# Side-chain substitutions in a minibinder against a Vibrionaceae single-stranded DNA-binding protein

The surface covered on this Vibrionaceae single-stranded DNA-binding protein consisted mainly of β-strands, with aromatic and aliphatic side chains bordered by charged residues and loops. A 94-residue minibinder lay against it through two helices, a loop and a strand.

Target sequence: MKNELLIEIFKENEVIDVFEGISQKNNKPFRMLSQIGYAHVGGKFPKEFKIPLQDGQPFWPAGKYLLGMNSLVVGMRGDLEIGREMFLIPANEHSPKS

Starting binder sequence: DEELSDRDIERIARFIELYFPDLAAEVLEELSDEELRRMSRRELAERVLERFFDDLSGEVVVRFGDGNEIVIRDPARYKRQFIRHFLRVLGVDD

The two are predicted to dock like this:
Amino acid sequence: MKNELLIEIFKENEVIDVFEGISQKNNKPFRMLSQIGYAHVGGKFPKEFKIPLQDGQPFWPAGKYLLGMNSLVVGMRGDLEIGREMFLIPANEHSPKS
Amino acid sequence: DEELSDRDIERIARFIELYFPDLAAEVLEELSDEELRRMSRRELAERVLERFFDDLSGEVVVRFGDGNEIVIRDPARYKRQFIRHFLRVLGVDD
């Protein structure tokens, strides 16, 4: 099947956004890390979204990627979702057009 | 203290959206299967977000990679604003 989800990351997106605070429940810090990317989901223009990053994970370099299938999980209510760990596969020198 | 701009609230809500499944997992484990089947997506989202903000201690810091930083000294003050914008970001009706 040639209909794949193309994800683009631009040079200006080579940064990490951080959300952090302290949980009252256990009084321990928490951190959420993300990087901006652009998903080609069938519309005229790609859509901006946040790519989850694990603690200590470097940002994805600028380039074109395909979504690895192990990025998908089934939620507790049975919905197909993108999981906490997102796996990107470089699209090599492949053209970004579908 | 100045209030967070609508743009700041939206950016932070979208950040929380990314981790919503992890946040929801704790709530989902506490509910019976019957309760889950009856609960609308809006009700679940509200429950998860209320728990998230009620569980916060002290300030929250959001640092963007371009060097911008937003400090929320009292997240509970903004709880309802975040819930409202988060529901809009998720596309959840009412």
């Amino acid at each position: 099947m040639k209909n794949e989800l193309l994800i683009e990351i631009f040079k200006e997106n080579e940064v990490i956004d951080v959300f952090e605070g302290i949980s009252q429940k256990n009084n321990k810090p928490f951190r959420m890390l993300s990087q901006i990317g652009y998903a080609h989901v069938g519309g005229k223009f790609p859509k901006e979204f946040k790519i989850p990053l694990q603690d200590g994970q470097p940002f994805w370099p600028a380039g074109k990627y395909l979504l690895g299938m192990n990025s998908l999980v089934v939620g507790m209510r049975g919905d197909l979702e993108i999981g906490r760990e997102m796996f990107l596969i470089p699209a090599n020198e492949h053209s970004p057009k579908s | 203290d100045e209030e967070l701009s609508d743009r700041d609230i939206e950016r932070i809500a979208r950040f929380i959206e990314l981790y919503f499944p992890d946040l929801a997992a704790e709530v989902l484990e506490e509910l019976s299967d019957e309760e889950l089947r009856r609960m609308s997506r809006r009700e679940l989202a509200e429950r998860v977000l209320e728990r998230f903000f009620d569980d916060l201690s002290g300030e929250v810091v959001v640092r963007f990679g371009d060097g911008n930083e937003i400090v929320i000294r009292d997240p509970a003050r903004y709880k309802r604003q975040f819930i409202r914008h988060f529901l809009r970001v998720l596309g959840v009706d009412d």

The binder's first strand paired with the target backbone at V18 and E20, while helices 1 and 3 covered target F19, F30 and M32. All structures and binding outcomes were computed, and none was measured. Each mutant was built from, and compared with, the best design to that point, called the working design. Substitutions always refer to the binder.

## F15→Y/L18→F

In helix 1, F15 lay among target D17, V18, F19, M32, L33, S34 and K50, and L18 rested on target K50 and P52. The double mutant was expected to be a weaker binder. It had no reliable docked structure. A buried hydroxyl or the extra ring may have fitted poorly, but the effects could not be separated.

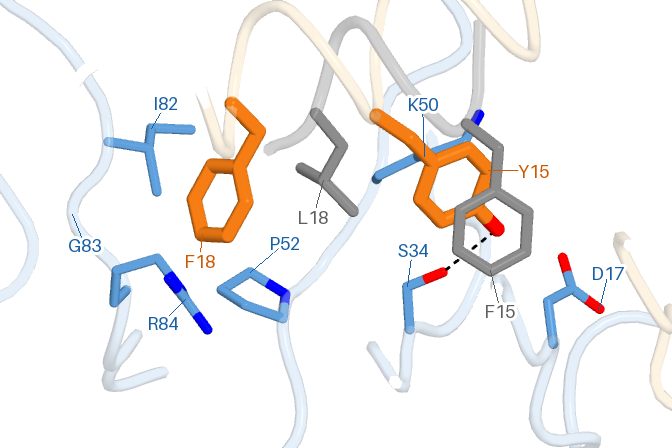
F15→Y/L18→F near target D17, S34, K50 and P52, with old side chains in gray, new ones in orange and target residues in blue. Only one of the repeated predictions is pictured each time, with dashes for its possible hydrogen bonds; the discussion ignores those that don't recur across predictions.

## F52→S/F64→Y

Binder F52, in helix 3, covered target F19, F30 and M32, while F64, in strand 1, touched target D17. Replacing both gave a mutant expected to be a far weaker binder. Its placement was uncertain, and loss of the ring from a hydrophobic patch was a plausible contributor.

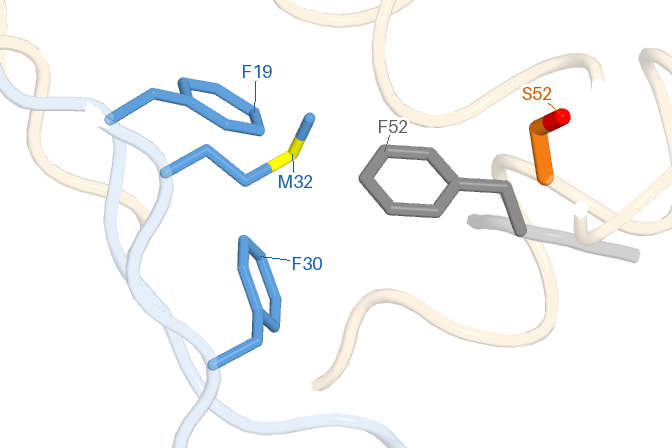
F52→S beside target F19, F30 and M32.

## F52→S

Here the ring over target F19, F30 and M32 was replaced alone. This mutant was expected to be a weaker binder, and again could not be docked with confidence. Serine is probably too small and polar to cover these side chains. The larger drop in the double mutant suggested an added cost from F64→Y in that setting.

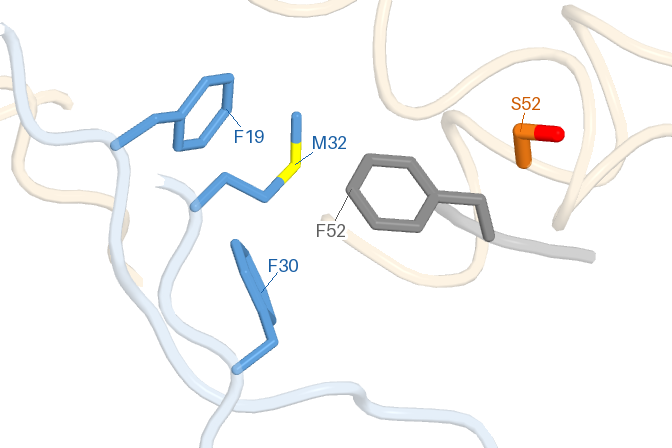
The single substitution F52→S with target F19, F30 and M32.

## Y19→F

Binder Y19, in helix 1, contacted target M32 and hydrogen-bonded to the backbone of target L33. With its hydroxyl removed, the mutant was expected to be a stronger binder, and it became the working design. The phenylalanine packed against target M32, L33 and P52, although binder F52 lost contact with M32. Fitting a nonpolar ring among these residues was apparently worth more than the hydrogen bond.

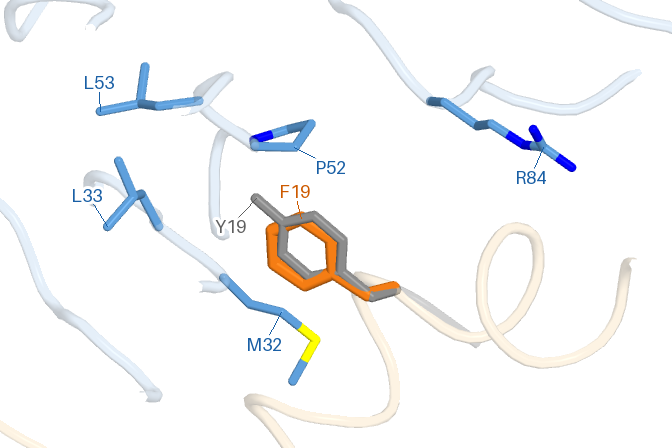
Y19→F among target M32, L33 and P52.

## P21→W/D55→S/G65→P

P21 in helix 1 had no persistent target contact, D55 in helix 3 made a backbone hydrogen bond with target Q24, and the backbone of loop residue G65 bonded to target D17. Together, the substitutions were expected to make a weaker binder.

W21 hydrogen-bonded to target E81, S55 kept the backbone bond, and some packing was gained elsewhere. P65 touched target V15 and D17, but the hydrogen bond to D17 disappeared, as did binder F64's contact with it. Proline lacks an amide hydrogen and restricts the backbone, so it may have contributed, though it was not tested alone.

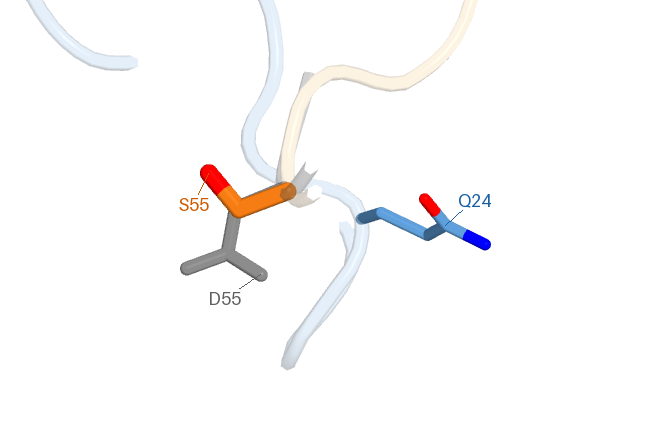
D55→S next to target Q24.

## V89→A

V89 sat in helix 4, with no lasting target contact. The alanine mutant was expected to be a comparable binder and was not kept. A89 also stayed clear of the interface, which probably explained the indifference.

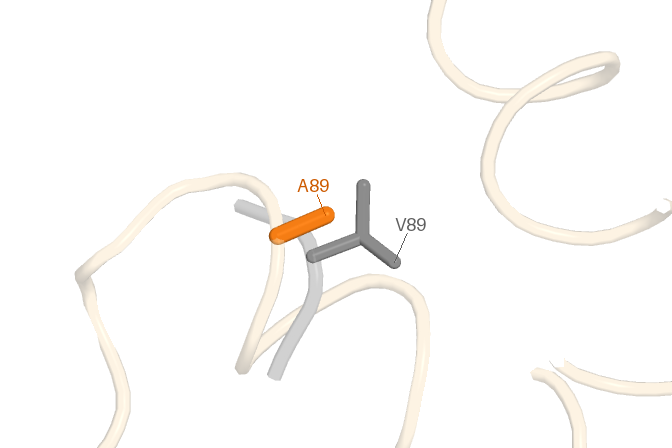
V89→A, with no target residue near enough to draw.

## V60→S

In strand 1, V60 packed against target F19. Predicted binding was essentially unchanged with serine, and valine stayed. S60 only grazed target F19, E20, G21 and F30, but binder L23 and F52 gained contact with target M32, and binder I72 with target F19. These neighbours may have compensated.

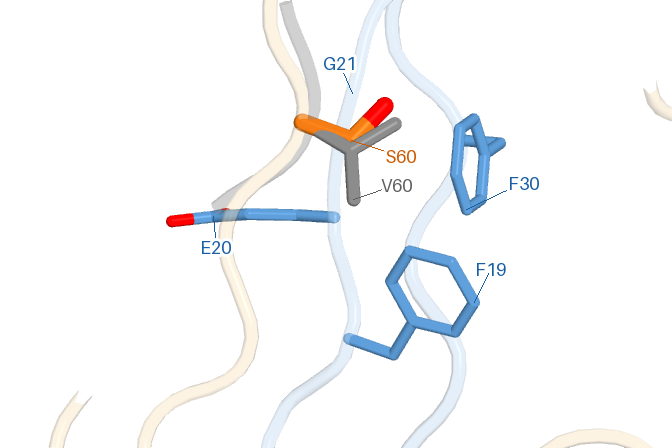
V60→S beside target F19, E20, G21 and F30.

## V89→A/L90→M

Neither of these adjacent helix 4 residues engaged the target steadily. Changing both was expected to give neither a stronger nor a weaker binder, and the pair was set aside. Both replacements likewise remained off the interface.

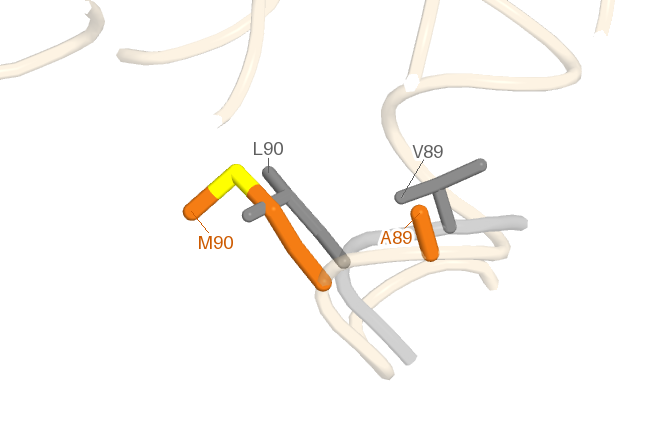
V89→A/L90→M, too distant for any target residue to be drawn.

## F19→D/D22→E/V60→K

Binder F19 lay against target M32, L33 and P52, binder D22 formed a salt bridge with target R84, and binder V60 touched target F19. A far weaker binder was expected from this combination. No dependable complex was obtained. Charges at formerly hydrophobic positions 19 and 60 would be costly to bury, and seemed likelier causes than the conservative D22→E, although none was isolated.

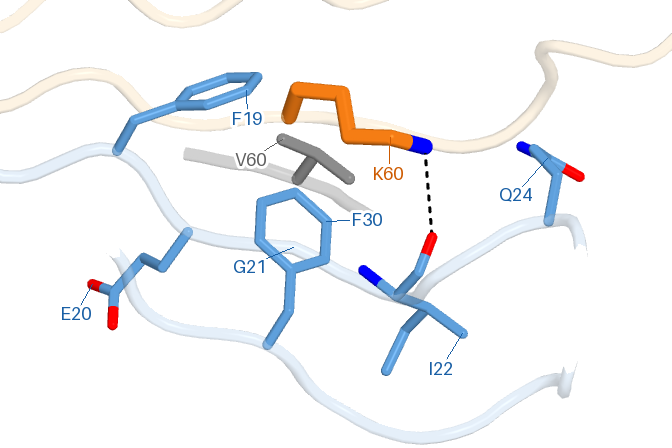
V60→K near target F19, E20, I22 and F30.

## L90→M/D93→P

L90 in helix 4 and D93 in the terminal loop both lacked stable target contacts. The mutant was expected to be about as strong a binder as the working design, which was retained. Neither new residue engaged the target, consistent with a tolerant C-terminal end.

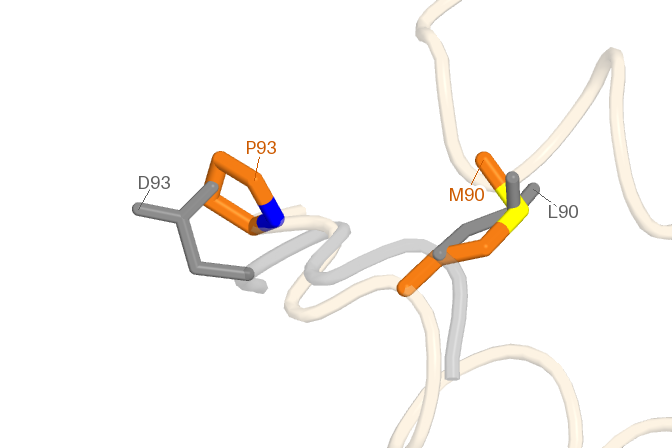
L90→M/D93→P, with no target residue within drawing range.

## D54→Q/R63→I

D54 in helix 3 brushed target Q24, while R63 in strand 1 made a backbone hydrogen bond with target V18 and a salt bridge with target E20. This pair was expected to yield a weaker binder. Q54 still scarcely reached Q24, and I63 preserved the backbone bond but could not form the salt bridge. The lost charge pairing was the likeliest explanation, though D54→Q could not be excluded.

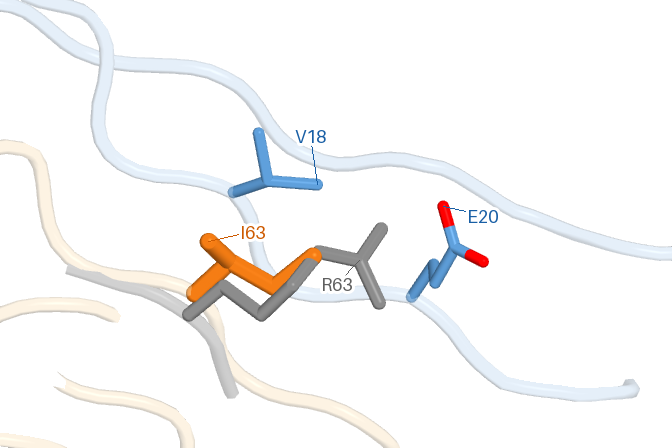
R63→I opposite target V18 and E20.

## L18→T/V60→I

Binder L18 contacted target K50 and P52, and binder V60 contacted target F19. An equivalent binder was expected, so neither substitution was adopted. T18 and I60 kept the same partners, and binder L28 picked up target R77. Both sites appeared to accept modest changes in size.

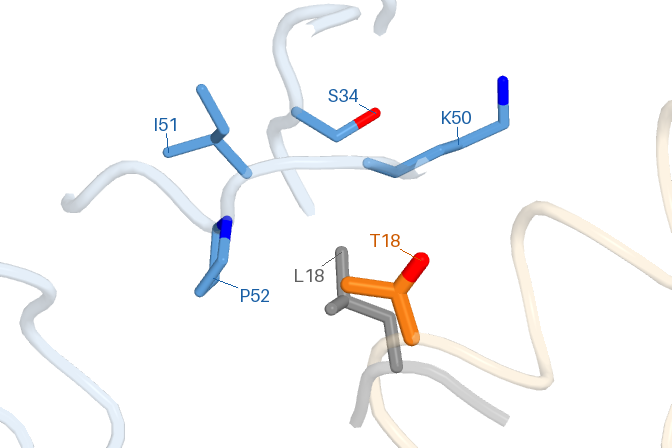
L18→T near target S34, K50, I51 and P52.

## I16→D/F19→S/V62→F

Binder I16 in helix 1 and V62 in strand 1 both packed against target F19, while binder F19 covered target M32, L33 and P52. The triple mutant was expected to be a much weaker binder. Its position on the target was unresolved. A buried acid, a missing ring or crowding at position 62 could each have disrupted the hydrophobic centre.

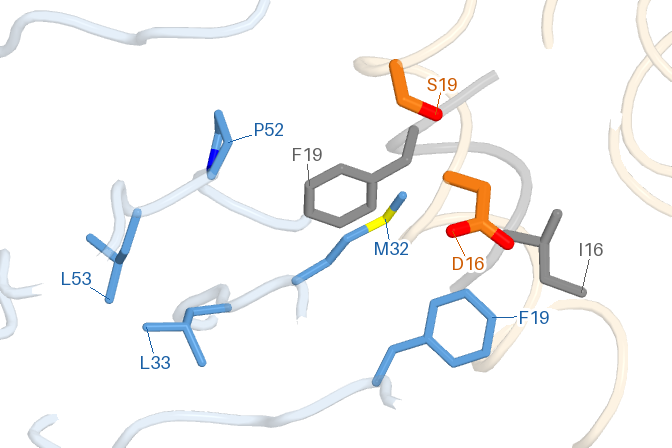
F19→S and I16→D with target F19, M32, L33 and P52.

## E17→K/L18→T

In helix 1, E17 made no sustained target contact, and L18 leaned on target K50 and P52. The mutant was expected to be a stronger binder and replaced the working design.

T18 retained both partners, and K17 acquired none. Binder F52 regained target M32, while binder F15 lost target L33. Since L18→T had brought no gain alongside V60→I, the charge reversal may have helped, perhaps through longer-range electrostatics, but the contacts offered no clear explanation.

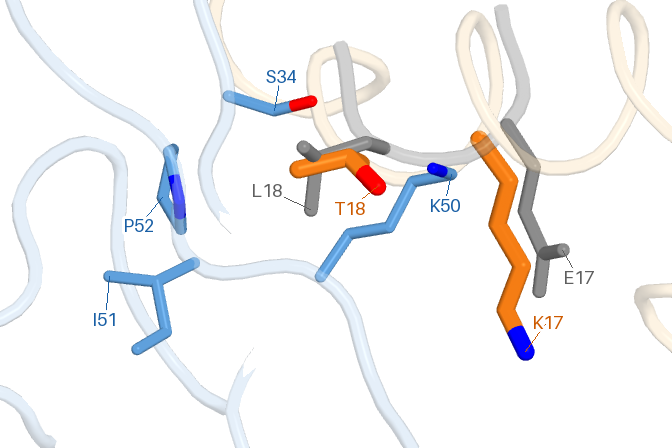
E17→K/L18→T near target S34, K50 and P52.

## S57→K/F64→Y/L90→M

Loop residue S57 made a backbone hydrogen bond with target I22 and touched target I22 and Q24. Binder F64 lay against target D17, and L90 was off the interface. A stronger binder was expected, and all three substitutions were carried forward.

K57 kept the serine's contacts and added a hydrogen bond to target N27. Y64 still touched D17, and M90 gained no partner. The longer reach of lysine was a plausible source of the gain, particularly as L90→M had appeared only in neutral mutants before, but Y64 may also have contributed.

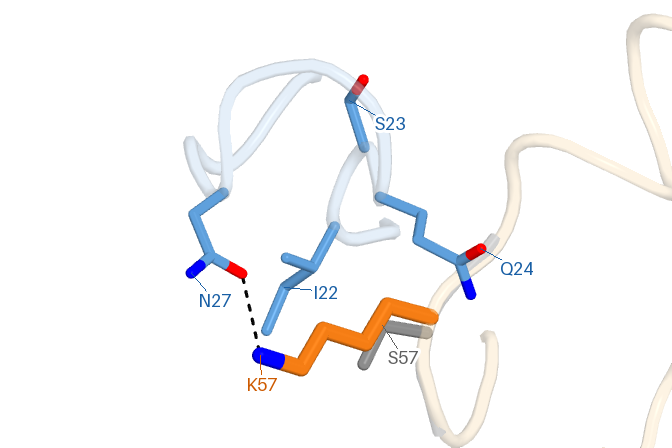
S57→K beside target I22, S23, Q24 and N27.

## V61→I

V61 in strand 1 paired with target E20 through its backbone. The isoleucine mutant was expected to be a similar binder and was not adopted. The hydrogen bond persisted, presumably because either β-branched residue suits a strand.

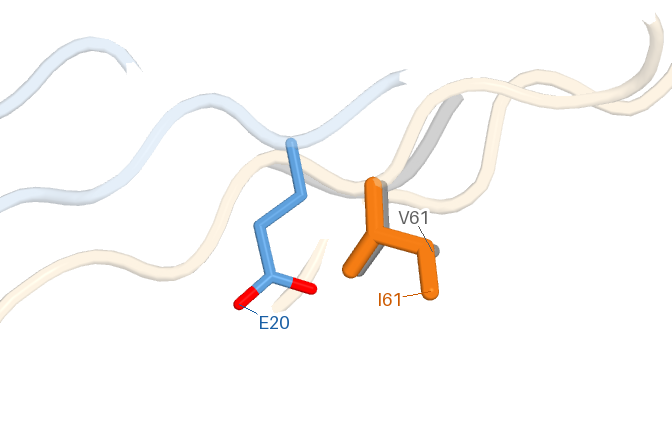
V61→I across from target E20.

## The resulting design and the target's preferences

The best design carried E17→K/L18→T/Y19→F/S57→K/F64→Y/L90→M. It was expected to be a far stronger binder than the starting design, and its interface was modelled with confidence.

Final binder sequence: DEELSDRDIERIARFIKTFFPDLAAEVLEELSDEELRRMSRRELAERVLERFFDDLKGEVVVRYGDGNEIVIRDPARYKRQFIRHFLRVMGVDD

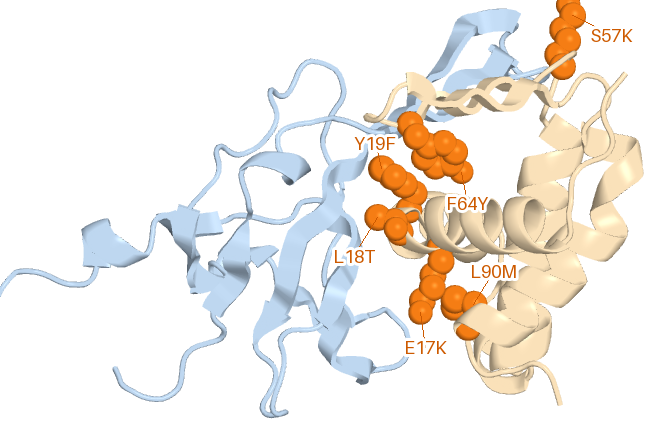
The final complex, with the target in pale blue, the binder in pale orange and side chains that differ from the start as orange spheres.

The predictions favored a hydrophobic centre over target F19, F30, M32, L33 and P52. The clearest evidence was for phenylalanine at binder positions 19 and 52, where it outperformed tyrosine and serine, respectively. Binder I12, F15, I16, L56 and V62 completed this centre, although none was tested singly.

Around it, the favored design kept backbone hydrogen bonds from binder positions 55, 57, 61, 63 and 65. It also paired binder R63 with target E20 and binder D22 with target R84. Lysines at 17 and 57 accompanied predicted gains, though only in combination with other substitutions. Position 18 accepted threonine, position 60 serine or isoleucine, and position 61 isoleucine, while the C-terminal changes made little apparent difference.

The predictions argued against placing small polar or charged residues in the hydrophobic centre. With less certainty, they also disfavored enlarging positions 15 and 18 together, removing the positive charge at 63, and introducing proline at 65.